# A two-helix minibinder against a restriction enzyme domain protein

The surface under our binder was a stretch of helices and loops, where leucines, isoleucines and aromatic rings lay among charged side chains. It belonged to a type I restriction enzyme R protein N-terminal domain-containing protein, our target.

Target sequence: MKVRKEKQLYEVIKERLEEILKAKFNDFYLEITADTGFSNKLKSEIPRGREIIFNFLKKARPDITGFVKENSFSYFIVVEIKNSSIELDDIYQTKKYAQLFGAKYALLISTNEIPEEIKRLDKTINPDFLSGAYGYRIVLVHLDINKKEFVEWYEKKPF

Starting binder sequence: NAREERERAIYAELKRLDRQFNDTGRQIYDVNREMRRTGDPDDPDLLRRLRRLYAEIKRIDAQIMRASERLQ

Computed backbone of the complex, before any changes:
């Protein structure tokens, strides 16, 4: 039951992201990677030296992994999904995946309202709390599960 | 008071760990950039550096999780 509900949630989110990406990019790909290994299509876009990442991620993977292609380069997307309020641990798990992949886009998507406490931590800890060292920024997203719509993007929609 | 002092110390620790996490992430990014530029993803020195950096980011992540638990 719990696993089935999470899979349905991941599929809804994947579909909504694909609708957004289709409007912005000619070539993109997303896959649900929470329960399964990475597809050959995704592996073929990872630089050859980065295959070592698969040993590191055998037991824990982003919920959704993908890429967009621009100017011959693949720009990775990592998505973490939480069916509850966003916590500090979720931020760092998203950061970990983003940095391991060298992702350009990192999303942490929750079915609950983005907590004001998390927004305050972002302001308090420094500009690096939601930002990575190489210029990505984690975007926090509120999905209204009943409407199946993204209703808030903190700080802004990245695509 | 003691509660406020404890929370402030935890936030200071998180800020320090966040900086270390991001510095390690930058190094991973730089190694991957170097591999793409040289076209040699099998360079044993670069692979050794990546393995070390991946282990380090995992260690820092564990420290962050422990500090986070102390806030709860």
């Amino acid at each position: 039951m719990k696993v089935r509900k999470e899979k349905q949630l991941y599929e809804v989110i994947k579909e909504r992201l694909e609708e957004i990406l289709k409007a912005k990019f000619n070539d993109f790909y997303l896959e649900i990677t929470a329960d399964t290994g990475f597809s050959n299509k995704l592996k073929s876009e990872i630089p050859r030296g980065r295959e070592i990442i698969f040993n590191f991620l055998k037991k824990a993977r982003p919920d959704i992994t993908g890429f967009v292609k621009e100017n011959s380069f693949s720009y990775f997307i990592v998505v973490e999904i939480k069916n509850s309020s966003i916590e500090l641990d979720d931020i760092y798990q998203t950061k970990k995946y983003a940095q391991l992949f060298g992702a350009k886009y990192a999303l942490l998507i929750s079915t609950n309202e983005i907590p004001e406490e998390i927004k305050r931590l972002d302001k308090t800890i420094n500009p690096d709390f939601l930002s990575g060292a190489y210029g990505y920024r984690i975007v926090l997203v509120h999905l209204d599960i009943n409407k199946k719509e993204f209703v808030e993007w903190y700080e802004k929609k990245p695509f | 008071n003691a509660r406020e002092e404890r929370e402030r110390a935890i936030y200071a620790e998180l800020k320090r760990l966040d900086r270390q996490f991001n510095d390690t992430g930058r190094q991973i990014y730089d190694v991957n950039r170097e591999m793409r530029r040289t076209g040699d993803p099998d360079d044993p020195d670069l692979l050794r550096r990546l393995r070390r950096l991946y282990a380090e980011i995992k260690r820092i992540d564990a420290q962050i999780m422990r500090a986070s638990e102390r806030l709860q």

The binder had 72 residues, forming two helices joined by a loop. Every structure and outcome here reflects what a computer model made of the interface, and none was measured in a laboratory. A script chose the mutations, always in the binder, and each trial was built on and compared with the best design so far, which I will call the reference.

Trial 1. The first mutant carried Lys15 to Leu, Asp18 to Lys and Leu47 to Met; its predicted target binding diminished. In helix 1, Lys15 had rested against the target's Ile125, while Asp18 had hydrogen-bonded to its Tyr92 and formed a salt bridge with its Lys95. Leu47, in helix 2, had only grazed the target. The mutant could not be placed reliably, but a positive charge facing another lysine was a plausible culprit. The starting design remained the reference.

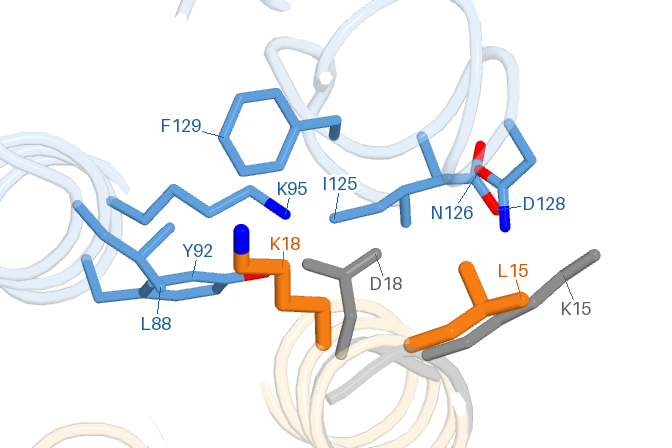
Asp18 to Lys and Lys15 to Leu are overlaid on the earlier pose near the target's Tyr92, Lys95 and Ile125, with old side chains gray, new ones orange and target residues blue. Each close-up shows one of several predicted models, with close polar atoms joined by dashes; the text goes by what most predictions agree on, which may be fewer bonds.

Trial 2. Modeling suggested that, upon mutating Phe21 to Tyr and Asp61 to Asn, the binder lost affinity for the target. Phe21, in helix 1, had lain against the target's Lys95, Lys96 and Gln99, and Asp61, in helix 2, had paired with that lysine at 96. The mutations added a hydroxyl to the ring and removed a charge, but no dependable complex emerged to show which mattered. Neither was kept.

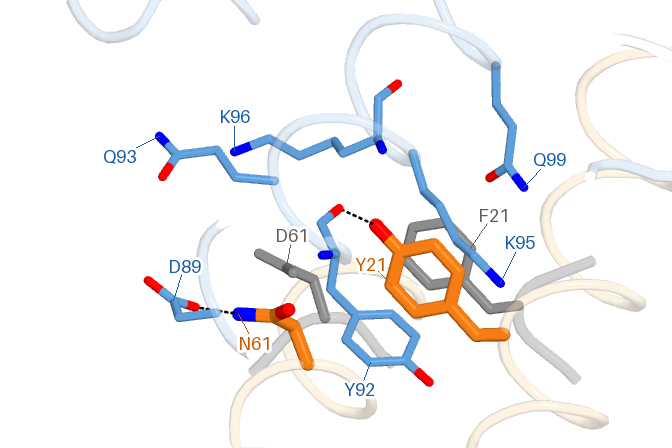
Phe21 to Tyr and Asp61 to Asn appear beside the target's Lys95, Lys96 and Gln99.

Trial 3. With Tyr11 to Phe and Tyr54 to Asp, predicted binding came out weaker than for the reference. Tyr11, in helix 1, had touched the target's Leu121. Tyr54, in helix 2, had covered a hydrophobic patch formed by the target's Ile52, Ile53, Phe56 and Leu100. The new binding arrangement was uncertain, though burying a short, charged aspartate there would probably be costly. The reference stood.

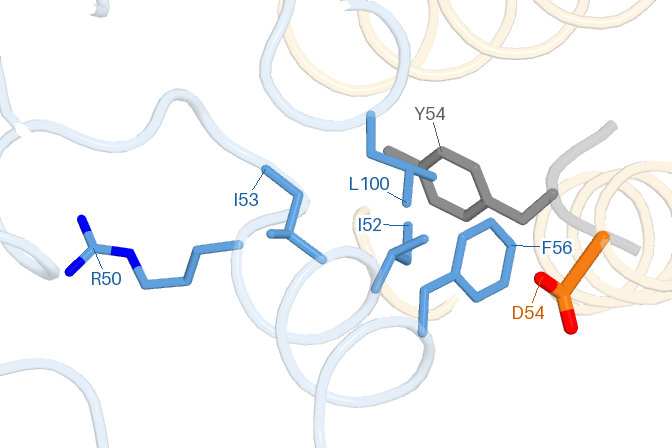
Tyr54 to Asp is shown with the target's Ile52, Ile53, Phe56 and Leu100.

Trial 4. Evaluating Asp43 to Phe, Arg51 to Glu and Ser68 to Val suggested much better binding to the target. In the binder's loop, Asp43 had found no lasting partner, whereas phenylalanine settled against the target's Arg48 and Gly49. Late in helix 2, valine traded the serine's hydrogen bond to the target's Asp89 for nonpolar contact with its Leu88. Glu51 only brushed the target's Ile52, where arginine had rested. The added hydrophobic contacts may have driven the gain, and all three mutations entered the reference.

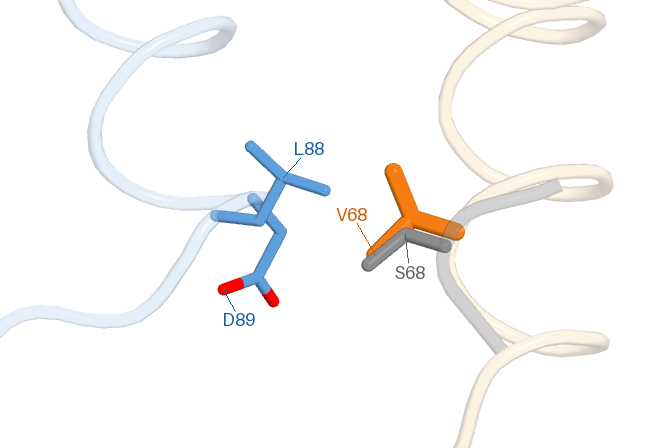
Ser68 to Val is drawn next to the target's Leu88 and Asp89.

Trial 5. The next mutant had Phe21 to Ser and Arg26 to Trp; its predicted target binding was enhanced. Serine gave up the ring's contacts but kept a backbone hydrogen bond to the target's Gln99 and added another through its side chain. Farther along helix 1, arginine had touched the target's Ala133, and the broad tryptophan ring reached its Tyr134 as well. The binder's Asn22 also gained a hydrogen bond to that glutamine. Either mutation could have helped, and both were carried forward.

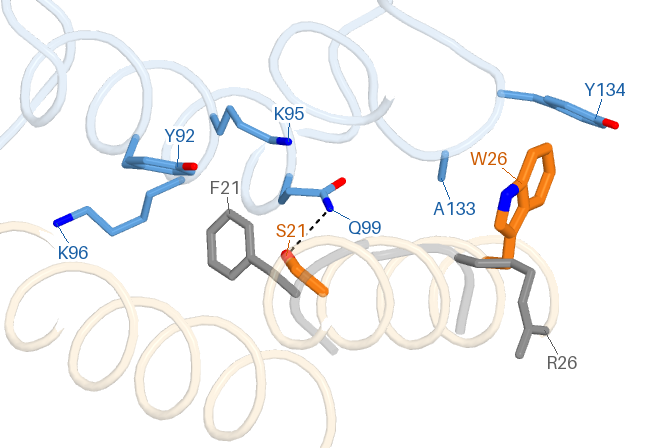
Phe21 to Ser and Arg26 to Trp are seen with the target's Gln99, Ala133 and Tyr134.

Trial 6. Modeling suggested that, upon mutating Lys15 to Ile, Phe43 to Gln and Asp61 to Gly, the binder lost much of its affinity. Isoleucine actually made fuller contact than lysine had, with the target's Ile125 and Asn126. But glutamine let go of the target's Arg48 and Gly49, and glycine lost all hold on its Lys96. Glycine also tends to loosen helices. Those losses probably outweighed the new contact, and the reference was unchanged.

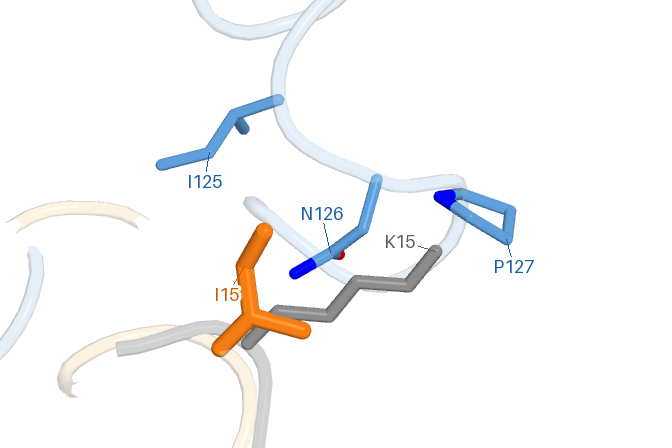
Lys15 to Ile is shown near the target's Ile125, Asn126 and Pro127.

Trial 7. With Tyr11 to Arg, Met35 to Ala and Leu47 to Phe, predicted binding came out far weaker than for the reference. Tyr11 had lain across the target's Leu121 and Ile125, an unpromising place for a charge. Met35, late in helix 1, and Leu47 had both touched the target's Gly49; one shrank and the other grew. With no trustworthy model of the complex, I could not apportion the blame. All three were discarded.

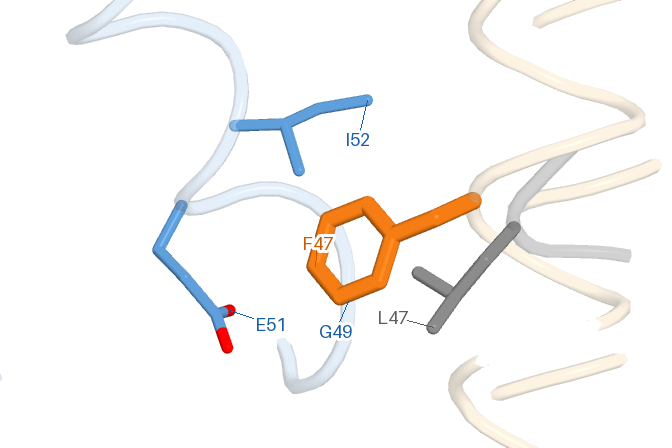
Leu47 to Phe is superimposed on the earlier pose beside the target's Gly49, Glu51 and Ile52.

Trial 8. Assessing Tyr11 to Asn, Asp40 to Glu and Phe43 to Met suggested much poorer binding to the target. None of the new side chains held a stable contact. Asparagine left the target's Leu121 and Ile125, and in the binder's loop, glutamate failed to keep the aspartate's salt bridge to the target's Arg48. Methionine did not reproduce the phenylalanine's contacts, hinting that a flat ring suited this spot better than a flexible chain. The reference stayed.

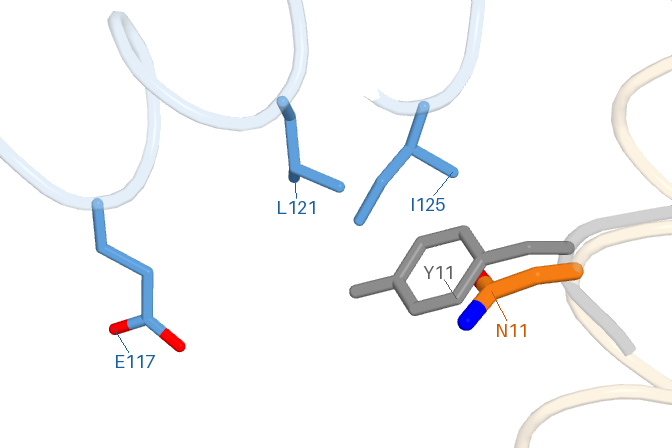
Tyr11 to Asn appears with the target's Glu117, Leu121 and Ile125.

Trial 9. This mutant combined Asp40 to Leu, Lys58 to Met and Asp61 to Ser; its predicted target binding was enhanced. In helix 2, Lys58 had touched only the target's Phe56, while methionine also reached its Lys96 and Leu100, plausibly because an uncharged chain suited that hydrophobic edge. Ser61 still touched the target's Lys96, and Leu40 had no consistent partner. Notice that both aspartates surrendered their salt bridges, so those were dispensable in this combination. The mutant became the reference.

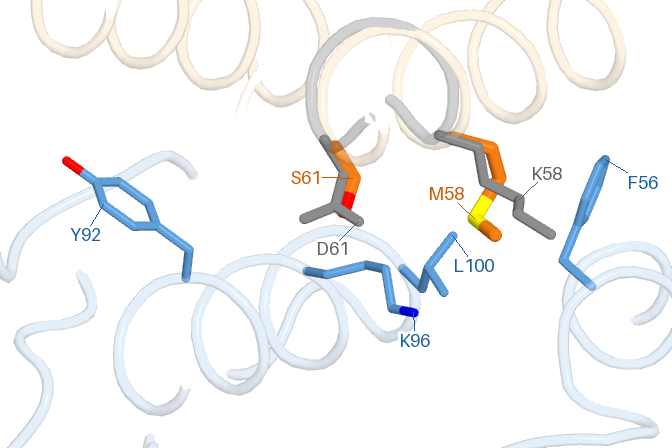
Lys58 to Met and Asp61 to Ser are drawn with the target's Phe56, Lys96 and Leu100.

Trial 10. Modeling suggested that, upon mutating Ser21 to Thr, Tyr29 to Arg and Glu51 to Leu, the binder's affinity fell sharply. Ser21 had hydrogen-bonded to the target's Gln99, and Glu51 had by now settled against its Ile52. Tyr29, in helix 1, had met the target's Tyr134 through both packing and a backbone hydrogen bond. Losing that aromatic partnership may have hurt, but the mutant's position was too uncertain to tell. None was retained.

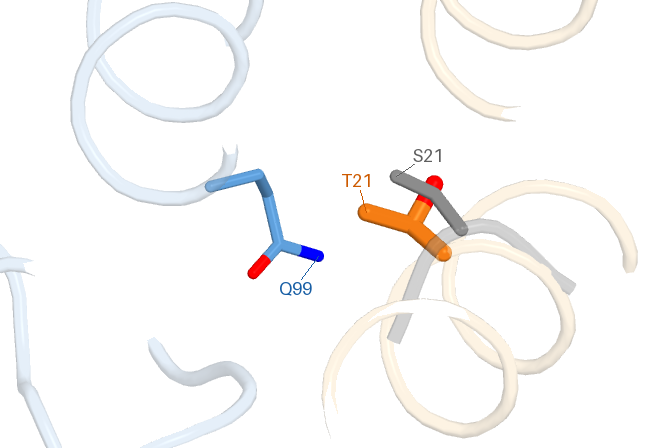
Ser21 to Thr is laid over the earlier pose next to the target's Gln99.

Trial 11. With Leu14 to Met, Leu50 to Phe and Ile64 to Pro, predicted binding came out much weaker than for the reference. Leu14 and Ile64, from opposite helices, had both leaned on the target's Tyr92, and Leu50, in helix 2, had met its Arg50 and Ile52. No convincing complex was found. Proline, lacking a backbone hydrogen to donate, may well have disrupted helix 2. The reference held.

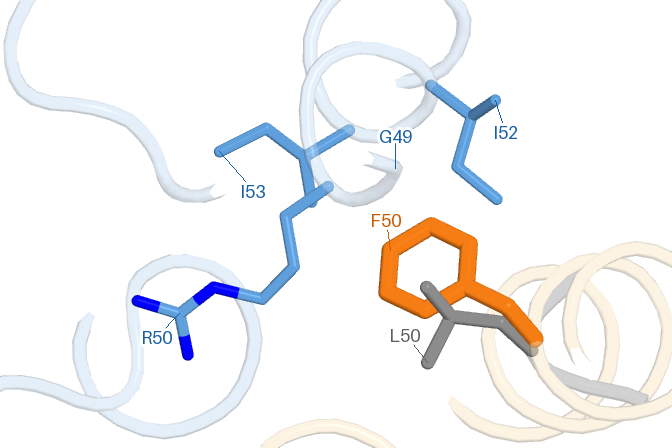
Leu50 to Phe is overlaid on the earlier pose among the target's Gly49, Arg50, Ile52 and Ile53.

Trial 12. Evaluating Phe43 to Tyr, Tyr54 to Ser and Met65 to Trp suggested far poorer binding to the target. Phe43 had touched the target's Arg48, and Met65, in helix 2, its Asp89, Tyr92 and Gln93. Tyr54 had filled the hydrophobic patch and hydrogen-bonded to the backbone of the target's Leu100. The mutant had no reliable placement, but serine, like aspartate earlier, seemed too small and polar for that patch. These mutations were dropped.

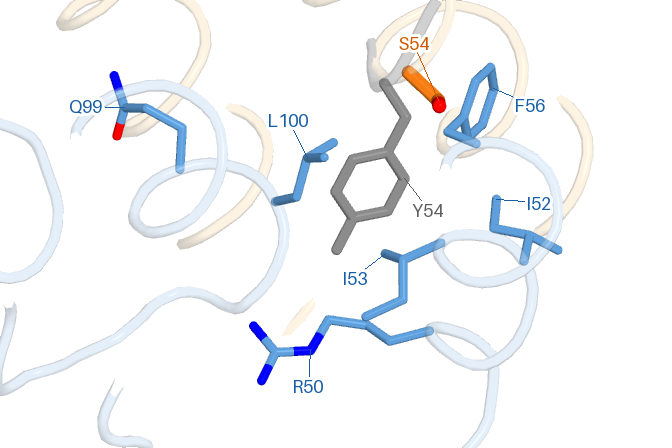
Tyr54 to Ser is set onto the earlier pose with the target's Ile52, Ile53, Phe56 and Leu100.

Trial 13. The next mutant bore Gly25 to Lys, Trp26 to Pro and Ser61 to Ala; its predicted target binding was greatly diminished. Gly25 had just skimmed the target's Gln99, Ala133 and Tyr134, so lysine might have crowded them. Proline removed the tryptophan's contact surface and probably strained helix 1, while alanine took away a hydroxyl near the target's Lys96. These remained guesses, since the complex could not be modeled with confidence. The reference was kept.

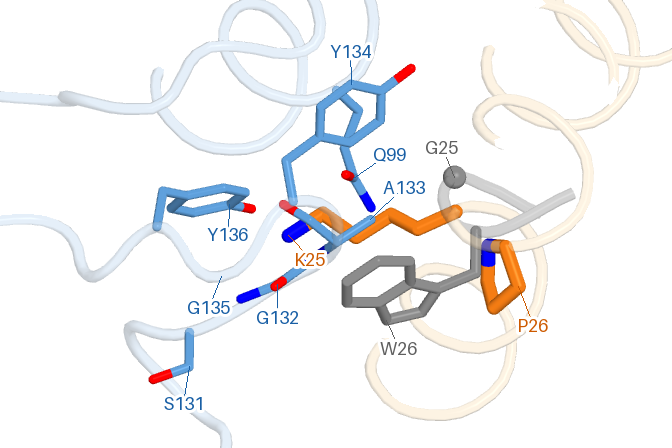
Gly25 to Lys and Trp26 to Pro are superimposed on the earlier pose near the target's Gln99, Ala133 and Tyr134.

Trial 14. Modeling suggested that, upon mutating Lys15 to Ala, Met35 to Ile and Met65 to Gln, the binder gained affinity for the target. Alanine nestled against the target's Asn126 and isoleucine against its Arg48, where their predecessors had made only glancing contact. The binder's Asp18 regained a hydrogen bond to that asparagine, and the backbone of Leu40 formed one to that arginine. Gln65 lost the methionine's contacts, so closer seating elsewhere may have compensated. All three joined the reference.

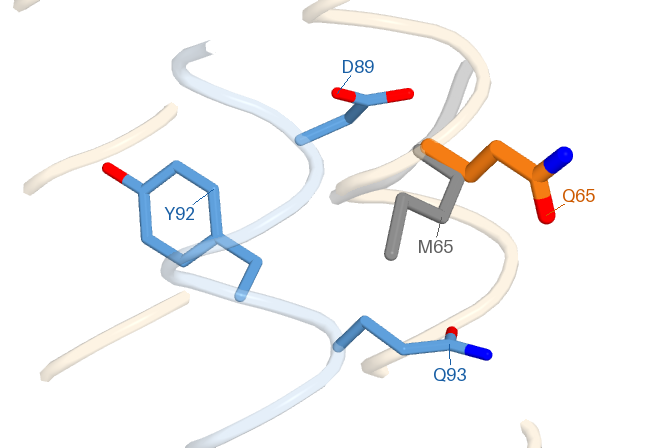
Met65 to Gln is shown beside the target's Asp89, Tyr92 and Gln93.

Trial 15. With Asn32 to Gln, Leu40 to Asp and Tyr54 to Met, predicted binding came out about equal to the reference. In helix 1, position 32 swapped a hydrogen bond to the target's Tyr134 for one to the backbone of its Arg48, and Asp40 restored the salt bridge with that arginine. Methionine touched the same target residues as Tyr54 had, suggesting that a large nonpolar chain could substitute in this setting. The reference was not replaced.

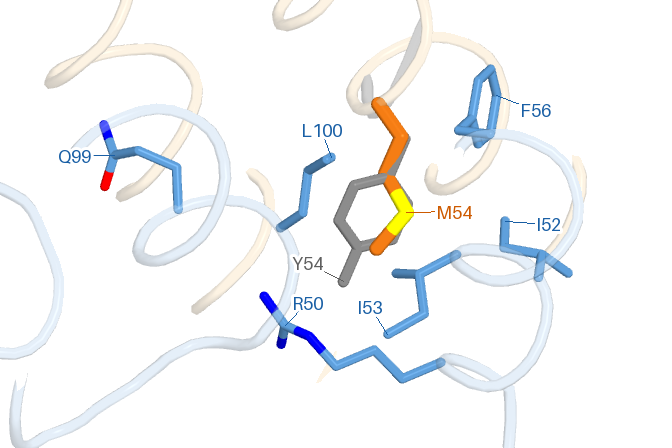
Tyr54 to Met appears with the target's Arg50, Ile52, Ile53, Phe56 and Leu100.

Trial 16. Assessing Leu50 to Met, Tyr54 to Met and Ile64 to Leu suggested much poorer binding to the target. This time Met54 missed the target's Arg50 and Ile52, which Met50 touched instead. Leu64 kept contact with the target's Tyr92, but the binder's Leu14 lost it. Since Met54 had just been tolerated, its companions or the combination were probably responsible, though these modest shifts did not explain so large a drop. The reference stood.

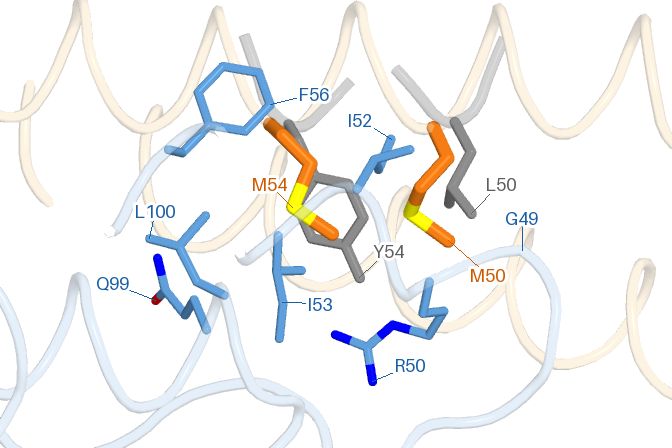
Tyr54 to Met and Leu50 to Met are drawn with the target's Arg50, Ile52, Ile53 and Phe56.

Trial 17. This mutant carried Leu14 to Gly, Leu40 to Trp and Phe43 to Tyr; its predicted target binding diminished. Tryptophan lay against the target's Arg48, replacing the leucine's backbone hydrogen bond, and tyrosine kept the phenylalanine's contacts while hydrogen-bonding to the backbone of the target's Gly49. Glycine, however, scarcely reached the target's Tyr92, and the binder's Ala15 and Asp18 lost hold of its Asn126. A loosened helix 1 may have outweighed any benefit in the loop, and the mutations were not kept.

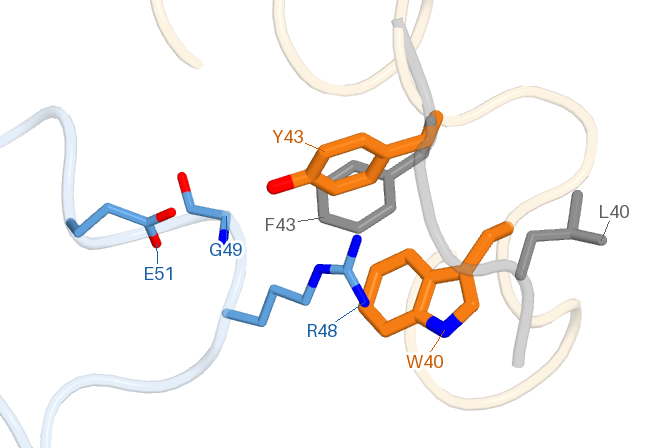
Phe43 to Tyr and Leu40 to Trp are seen with the target's Arg48, Gly49 and Glu51.

The best design overall was that of trial 14, which also held the mutations from trials 4, 5 and 9. It was predicted to bind far better than the starting design, with a confidently modeled interface.

Final binder sequence: NAREERERAIYAELARLDRQSNDTGWQIYDVNREIRRTGLPDFPDLLRRLERLYAEIMRISAQIQRAVERLQ

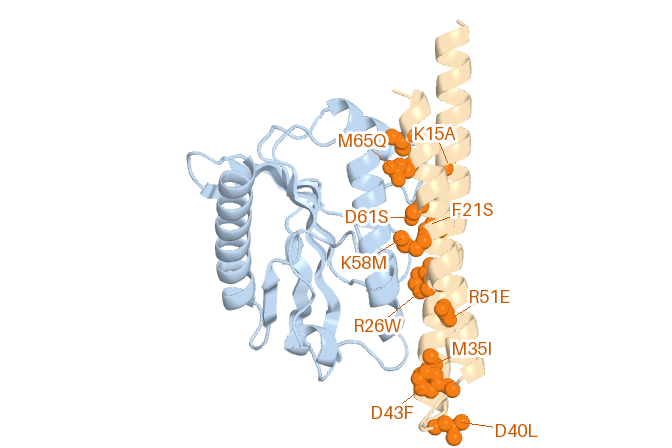
The whole final complex shows the target in pale blue and the binder in pale orange, with side chains that differ from the start as orange spheres.

So what did this target want? Mutations always came in groups, so the preferences are inferences. In helix 2, the predictions favored a large hydrophobic side chain at 54, tyrosine or sometimes methionine, over the target's Ile52, Ile53, Phe56 and Leu100, with Met58 alongside. They favored aliphatic residues at 14, 64 and 68 around the target's Tyr92, and aromatic rings at Tyr11 against its Leu121 and Ile125, Trp26 and Tyr29 against its Tyr134, and Phe43 against its Arg48 and Gly49.

At the polar sites, the predictions favored the binder's Asp18 facing the target's Lys95 and Asn126, and Ser21 hydrogen-bonded to its Gln99, along with the compact Ala15 and Ser61. Salt bridges from positions 40 and 61 appeared optional. They argued against small polar residues at 11 or 54, a positive charge at 11 or 18, giving up the ring at 43, and introducing proline or glycine into either helix.